The binder covered a surface of a YciI family protein from Pseudomonadota that comprised a methionine-rich loop and helix, together with neighboring strands bearing acidic side chains. All structures and binding outcomes described here were computed rather than measured.

Target sequence: MRFIVFVKANADTEAGVMPTEKDMAEMMSFNEKLVAAGLMRDGEGMHPTSAGARVRFNGAERTAEKGPFPLNNTVAGFWMLEAGSLDEVIEWMKQCPNPTGQTGELEIRQLFDPADFGEALTPELIAREQKMREQVGG

Starting binder, a 92-residue minibinder: SRAARAIRRALRREARSFRRHPPRSLAALLRRQRDFLFRVRDAILDSDDSDPSAGSFFWSLLFFFPLKLYRLFARHGNPDPVIDAIERAARR

Predicted structure:
Amino acid sequence: MRFIVFVKANADTEAGVMPTEKDMAEMMSFNEKLVAAGLMRDGEGMHPTSAGARVRFNGAERTAEKGPFPLNNTVAGFWMLEAGSLDEVIEWMKQCPNPTGQTGELEIRQLFDPADFGEALTPELIAREQKMREQVGG
Amino acid sequence: SRAARAIRRALRREARSFRRHPPRSLAALLRRQRDFLFRVRDAILDSDDSDPSAGSFFWSLLFFFPLKLYRLFARHGNPDPVIDAIERAARR
Repeated sequence: MRFIVFVKANADTEAGVMPTEKDMAEMMSFNEKLVAAGLMRDGEGMHPTSAGARVRFNGAERTAEKGPFPLNNTVAGFWMLEAGSLDEVIEWMKQCPNPTGQTGELEIRQLFDPADFGEALTPELIAREQKMREQVGG
Repeated sequence: SRAARAIRRALRREARSFRRHPPRSLAALLRRQRDFLFRVRDAILDSDDSDPSAGSFFWSLLFFFPLKLYRLFARHGNPDPVIDAIERAARR
């Protein structure tokens, strides 16, 4: 099962403020554990909401609002994980550092599997992913 | 900016190092990545450049999956595609 974990923004990610050496080391250690356990498949950070926008729909009405947005429920980055269950992901995410000690949130969502669309994964795609995993593991 | 140039130099050096002495295990790869990210952080701070784009770029690298960077360095032997993507983001 594939999961996306949304990392919610805080004041530092919105302002582009560099993390402390300690905070960086803790975050990297957590990421390393996820990779070593074979869970992490991808991850990226995002520009602050000041560089983003929201488009809203109300019937036929369409409006746009450029950021910045309040730090309530905004995203700073994400991880893509592969795991056996939601409960497994929850237990891992409880170990995520909270370096500022501020209120933080991770939102965990299961992604659709390509097979959920009635289409089989091609043998070529499966073989390429396996080769890449073997190269790193080797 | 000075921070952007420092970042570019660090990426090129790391790509050359990966080609010359590729890591032989996942643990070695992760250790190389940790050391690289600390060098990038130090390079940004030492540039004395308050460019918010450099901070945003560093946050992007911090979430960047280490395996993805390794794939780029190993396959292309050249970090330019990664540098180009990062510079586009920074110029915003």

The binder met the target through its second and third helices. Each step applied swaps to the running best, initially this starting design, and was compared with it.

## Step 1: L37M, R41E, L45Q, Y70R

Binder L37 lay against target M28, L45 against M18, and Y70 had no steady partner. Binder R41 touched target M18, T20, E21 and M24 and hydrogen-bonded to the P19 backbone. The variant ranked far lower and was dropped. It could not be placed reliably on the target. A glutamate at 41 cannot donate that hydrogen bond and might repel target E21, though the other swaps may have contributed.

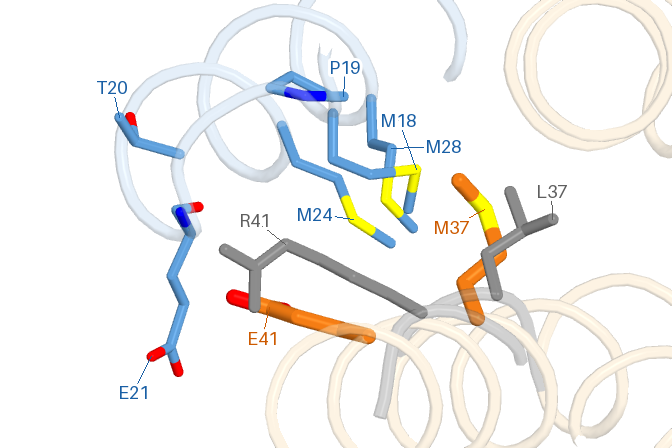
R41E and L37M overlaid on the earlier pose near target P19, E21 and M28, with old side chains gray, new ones orange and target residues blue. The close-ups each come from a single predicted structure, whose polar contacts are dashed; a bond that most other predictions lack is treated as absent in the text.

## Step 2: F65V, P66M, K68N, R71Y

Binder K68 formed salt bridges with target D42 and E44, P66 grazed V35, and F65 and R71 made no lasting contact. These swaps were predicted to weaken binding greatly and were discarded. No dependable complex emerged, possibly in part because neutral asparagine cannot form salt bridges.

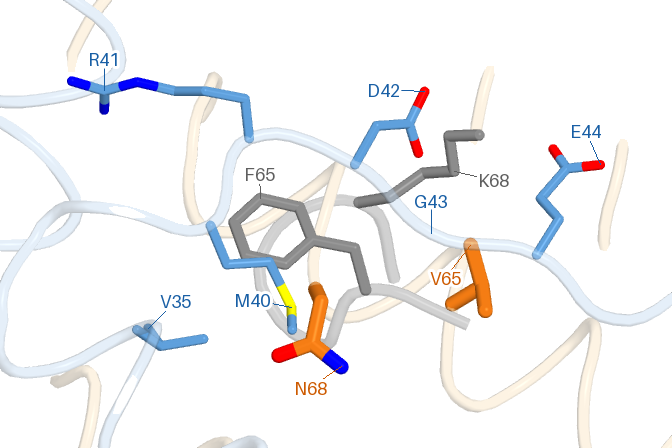
K68N and F65V overlaid on the earlier pose near target D42 and E44.

## Step 3: L30Y, L45W, W59S

Binder L30 touched target E32, and L45 touched M18. Binder W59 rested on target T13, P19 and M27 and hydrogen-bonded to the V17 backbone. The set was expected to reduce affinity sharply and was not kept. Its binding position was uncertain. Serine probably could not fill the space left by tryptophan, although the bulkier residues at 30 and 45 were also suspects.

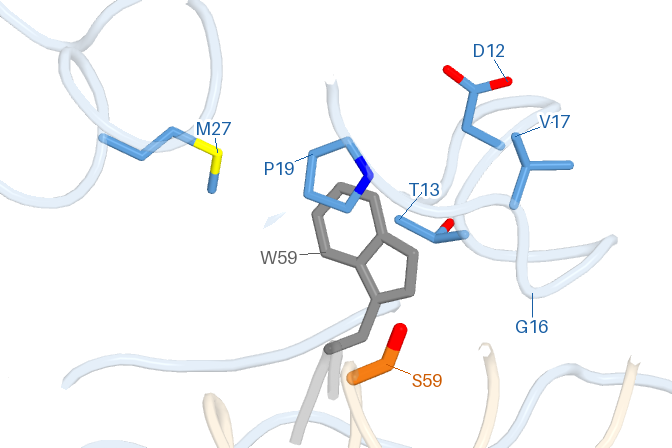
W59S overlaid on the earlier pose near target T13, V17, P19 and M27.

## Step 4: L30M, F38L

Binder L30 met target E32, while F38 covered E21, M24 and A25. The pair was predicted to be neutral, so the starting design stayed. The binder shifted, with its M30 still on target E32 and its L38 on E21 and M24. An aromatic ring at 38 seemed dispensable.

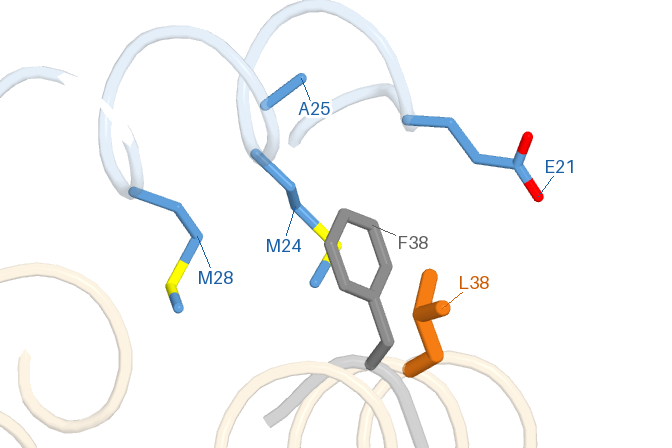
F38L beside target E21, M24 and A25.

## Step 5: Y70A, A74Q

Neither binder Y70 nor A74 touched the target steadily. The variant ranked higher and became the running best. Binder A70 now sat against target V35, which Q74 brushed. The pose shifted, bringing binder S56 to target P48, W59 to P99 and L62 to P19, while some other contacts lapsed. Removing the large ring may have let the third helix settle differently, but neither swap was tested alone.

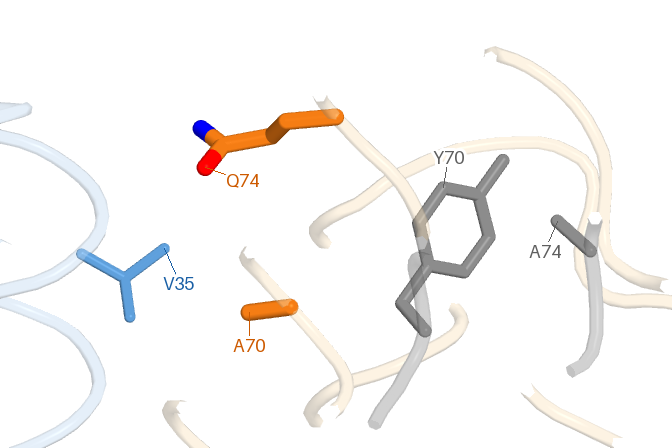
Y70A and A74Q near target V35, with the old binder overlaid on the new pose.

## Step 6: L45Q, L62I, A70Q

Binder L45 touched target M18, and A70 touched V35. Binder L62 nestled among target P19, M24, M27 and M28, its backbone hydrogen-bonded to N31. The swaps were predicted to diminish binding greatly and were rejected. Binder Q70 still reached target V35, but Q45 left M18, and I62 lost M28 and the N31 bond. A polar side chain and a β-branched one may each have fitted the methionines less well than leucine.

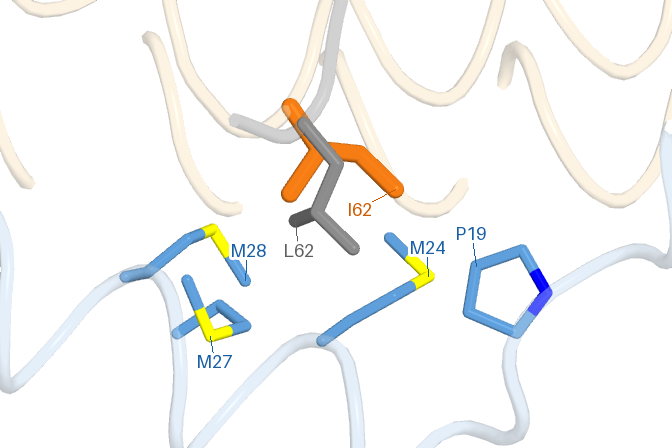
L62I among target P19, M24, M27 and M28.

## Step 7: D42R, F73Y

Binder D42 lay near the like-charged target E21, and F73 had no regular contact. The variant ranked about the same and was set aside. Neither new residue engaged the target, which suggested that the repulsion had cost little.

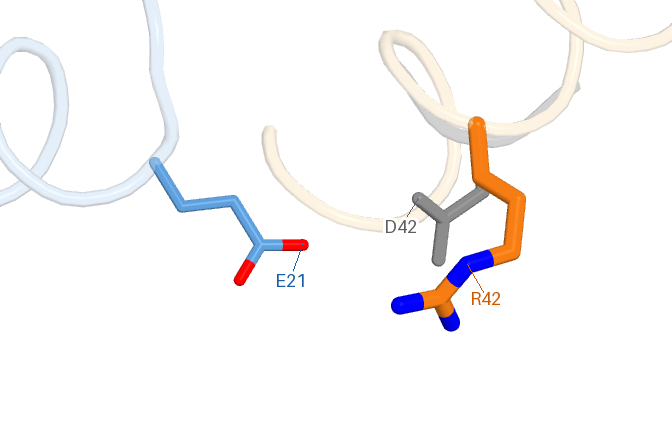
D42R near target E21.

## Step 8: L26F, F38E, R41K, F58I

Binder L26 touched target V35, F38 touched E21, M24 and M28, and F58 touched M18, P19 and M24. Binder R41 bonded to the target P19 backbone. A large drop in affinity was expected, and the set was dropped. No trustworthy pose was found. Three swaps altered the packing around target M24 together, and one placed an acid where E21 could repel it.

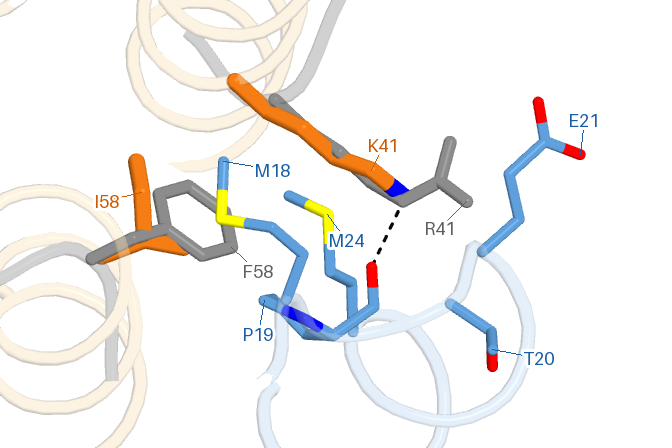
R41K and F58I near target M18, P19 and M24.

## Step 9: L37E, G55I

Binder L37 leaned on target M28, and G55 skimmed G16 and M18. The predicted effect was neutral, and the running best stood. Binder E37 retained target M28 and I55 pressed on G16 and M18, but binder F63 lost its contacts with V7 and W79. Gains and losses may have cancelled.

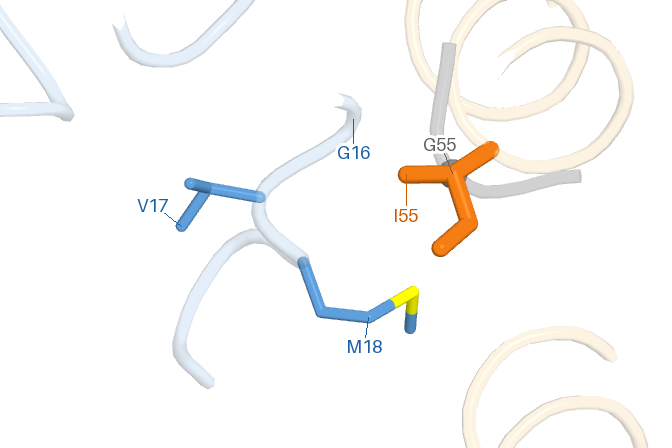
G55I beside target G16 and M18.

## Step 10: R34L, R41Y

Binder R34 touched target M28 and formed a salt bridge with E32. Binder R41 contacted target M18, T20, M24 and the P19 backbone. The pair was predicted to be deleterious and was not adopted. Binder Y41 preserved the backbone hydrogen bond but lost target T20, while L34 kept M28 without the salt bridge. Removing two positive charges beside an acidic helix was a plausible cause.

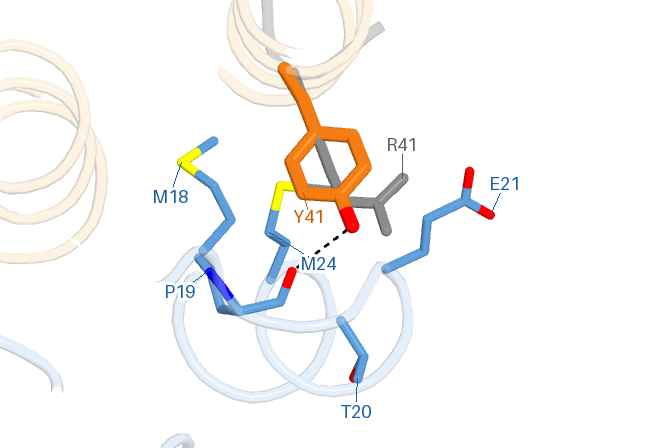
R41Y beside target M18, P19, T20 and M24.

## Step 11: L30W, R41L, S56Q, F64Y

Binder L30 touched target E32, R41 bonded to the P19 backbone, and S56 bonded to the T13 backbone and touched P48. Binder F64 lay across target V7, G43 to G45 and G77 to W79. This variant ranked far lower and was discarded. Its placement was unreliable. Leucine at 41 cannot donate a side-chain hydrogen bond, and a hydroxyl at 64 may have crowded the strands.

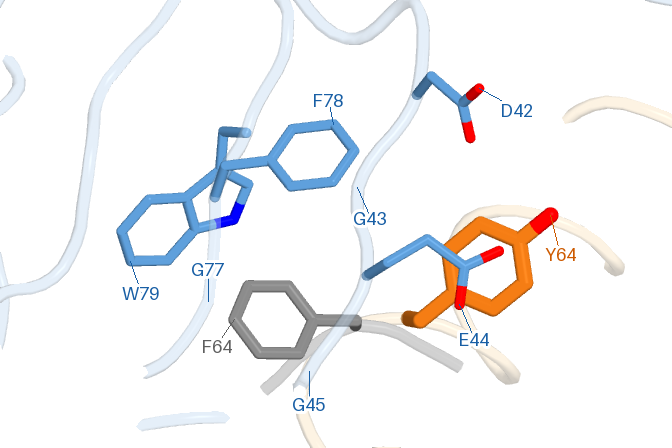
F64Y against target G43 to G45 and G77 to W79.

## Step 12: I44V, G55F

Binder I44 rested on target M18, while G55 only grazed G16 and M18. Predicted binding was essentially unchanged, so neither swap was kept. Binder V44 held target M18 and F55 reached G16 and M18, but binder W59 lost T13. As in step 9, extra bulk at 55 came with a loss elsewhere.

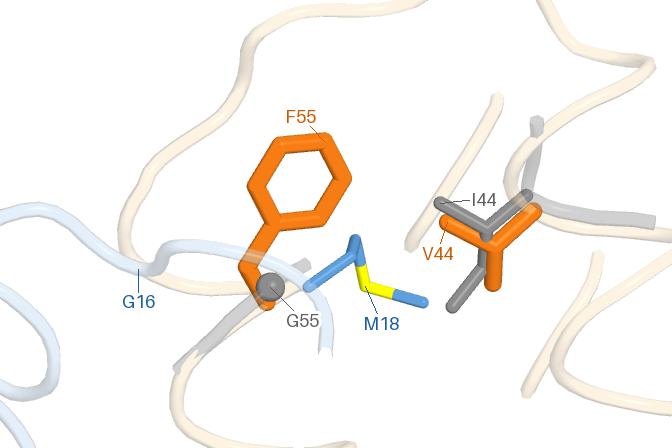
G55F and I44V near target G16 and M18.

## Step 13: L37I, F58R, F63I

Binder L37 touched target M28, and F58 covered M18, P19 and M24. Binder F63 contacted target V7, M27 and P99, with a backbone hydrogen bond to W79. The swaps were predicted to weaken binding and were rejected. Binder I37 merely brushed target M24, R58 kept only M18, and I63 touched just M24 and M27. The flat rings had probably filled these nonpolar hollows better.

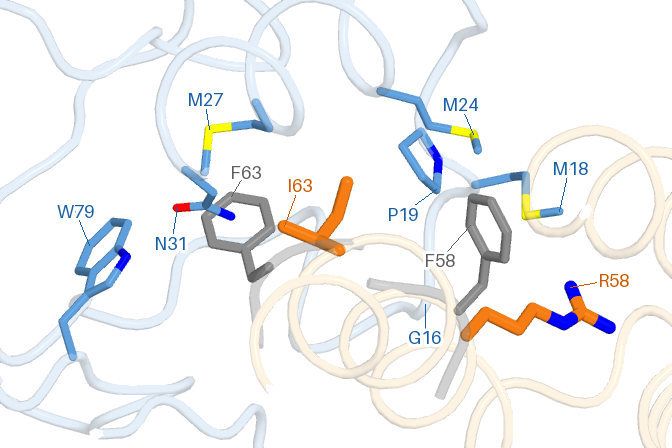
F63I and F58R near target M18, P19, M24, M27 and W79.

## Step 14: D46A, G55A

Binder D46 had no stable contact, and G55 lay lightly against target G16 and M18. The pair was expected to enhance affinity and entered the running best. Binder A55 now packed against target G16, while A46 stayed clear. Alanine favors helices more than glycine or aspartate does, so either swap may have steadied the binder.

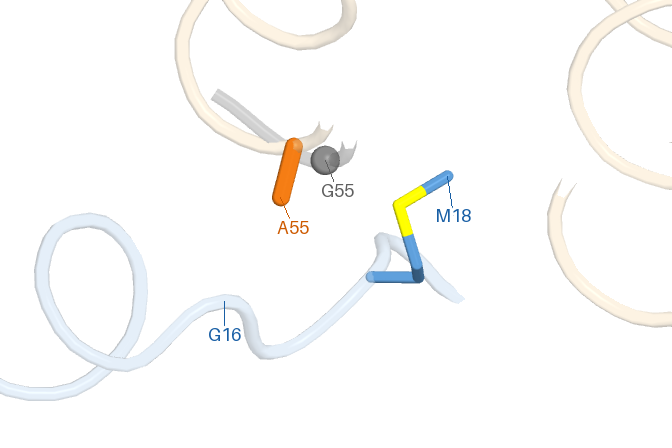
G55A beside target G16 and M18.

## Step 15: A10G, L26V, I44V, L67P

Binder A10 made no steady contact, L26 touched target V35, I44 touched M18, and L67 touched N31, L34 and M40. The set was predicted to boost binding and was carried forward. Binder G10 remained clear, V26 barely reached target V35, V44 kept M18, and P67 kept N31 and M40. These slightly reduced contacts did not explain the gain.

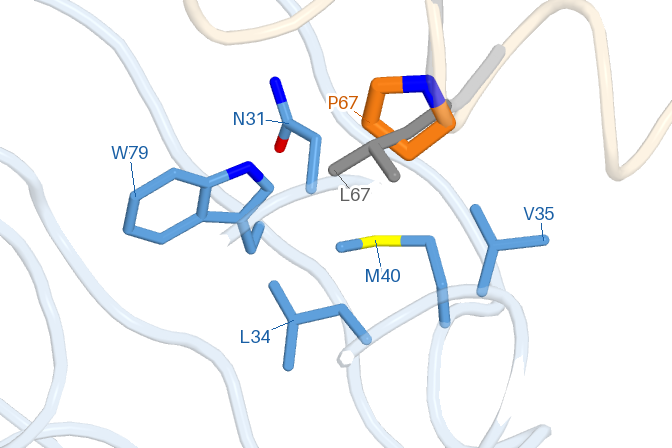
L67P near target N31, L34 and M40.

## Step 16: A4L, W59Y, F65Q

Binder A4 and F65 had no consistent partners. Binder W59 touched target T13, M18, P19, D23, P99 and T100 and bonded to the V17 backbone. The swaps were predicted to be beneficial and formed the new running best. Binder Y59 retained target T13, P19, P99 and the V17 bond, K68 regained its salt bridge to target D42, and L4 and Q65 stayed clear. Tyrosine apparently supplied both a ring and a donor, although the gain could not be assigned to it alone.

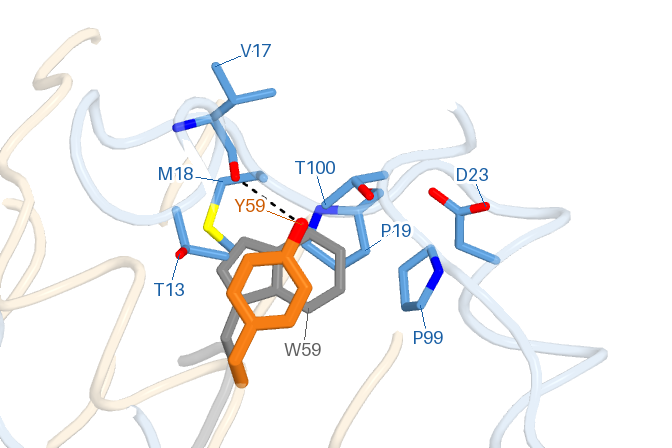
W59Y near target T13, V17, P19 and P99.

## Step 17: F58I, K68N, R71E

Binder F58 covered target M18, P19 and M24, and K68 paired with target D42 and E44 and bonded to the G43 backbone. Binder R71 lay against the like-charged target R41. The variant ranked much lower and was dropped. Binder N68 kept the backbone bond without the salt bridges, I58 lost target M24, and E71 still touched target R41. Those losses seemingly outweighed any relief from repulsion.

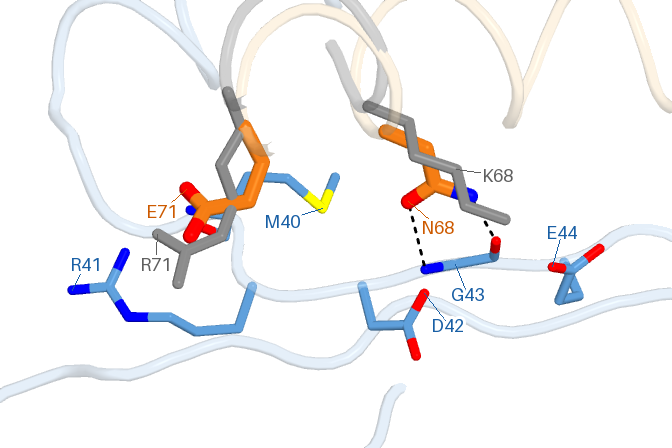
K68N and R71E near target R41, D42, G43 and E44.

## Step 18: A55H, Y59F

Binder A55 touched target G16, while Y59 contacted T13, P19, P99 and the V17 backbone. The pair was predicted to diminish binding severely and was discarded. Binder H55 spread over target T13 and G16 to M18, bonding to the G16 and V17 backbones, whereas F59 lost P99 and its V17 bond. Histidine's new contacts perhaps could not replace the anchoring by tyrosine's hydroxyl.

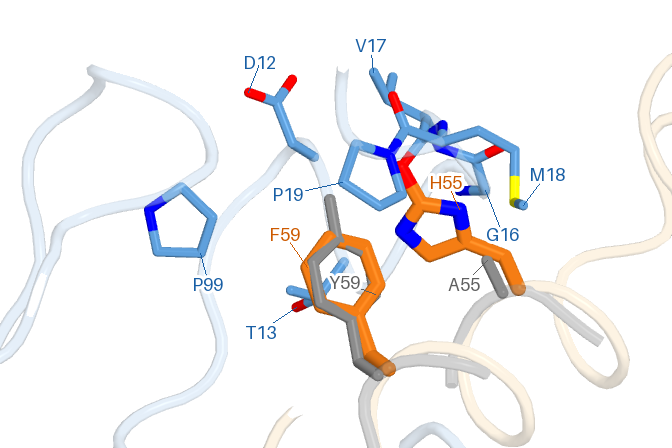
A55H and Y59F near target T13, G16, V17, P19 and P99.

## Step 19: R34I, L37F, S56D, F64L

Binder R34 touched target M28, L37 grazed M24 and M28, S56 touched P48, and F64 lay over G43 to G45 and G77 to W79. The swaps were expected to reduce affinity greatly and were not kept. No convincing complex resulted. Leucine may have covered the flat, glycine-rich strands poorly, but the cause was not isolated.

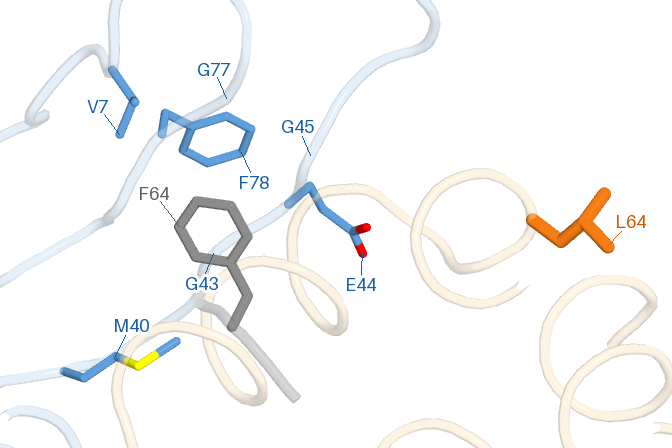
F64L overlaid on the earlier pose near target G43 to G45, G77 and F78.

## The resulting design

The best design overall came from step 16 and carried A4L, A10G, L26V, I44V, D46A, W59Y, G55A, F65Q, L67P, Y70A and A74Q. It ranked far higher than the start, and its interface was predicted with confidence.

Final binder: SRALRAIRRGLRREARSFRRHPPRSVAALLRRQRDFLFRVRDAVLASDDSDPSAASFFYSLLFFQPPKLARLFQRHGNPDPVIDAIERAARR

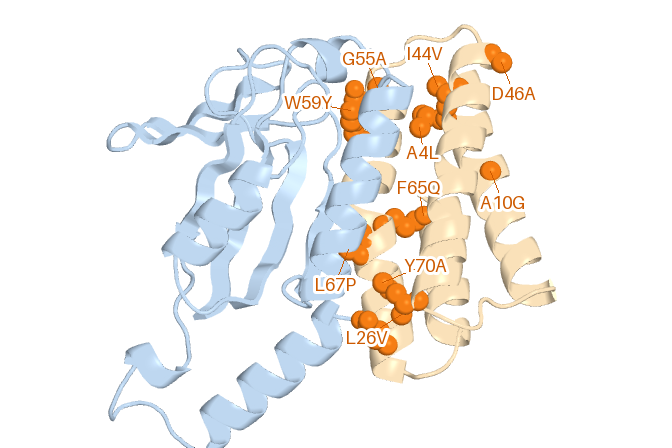
The final complex, with the target pale blue, the binder pale orange and side chains that differ from the start as orange spheres.

The predictions favored a nonpolar core on the binder's third helix: phenylalanine at 58 and leucine at 62 against the target's methionines and P19, phenylalanine at 63 against M27, W79 and P99, and phenylalanine at 64 across the glycine-rich strands. Leucine at 45 added cover for target M18. Around this core they favored tyrosine or tryptophan at 59 to bond to the target V17 backbone, arginine at 41 for the P19 backbone, and lysine at 68 for target D42 and E44. Alanine suited binder positions 55 and 70, while 37, 38 and 44 tolerated some variation.

Because swaps came in groups, the warnings applied to combinations. The predictions disfavored sets that replaced the core rings, put β-branched residues at 58, 62 or 63, removed the donor at 59, or took the positive charge from binder position 41 or 68. Large side chains at 55 added contacts without any predicted benefit.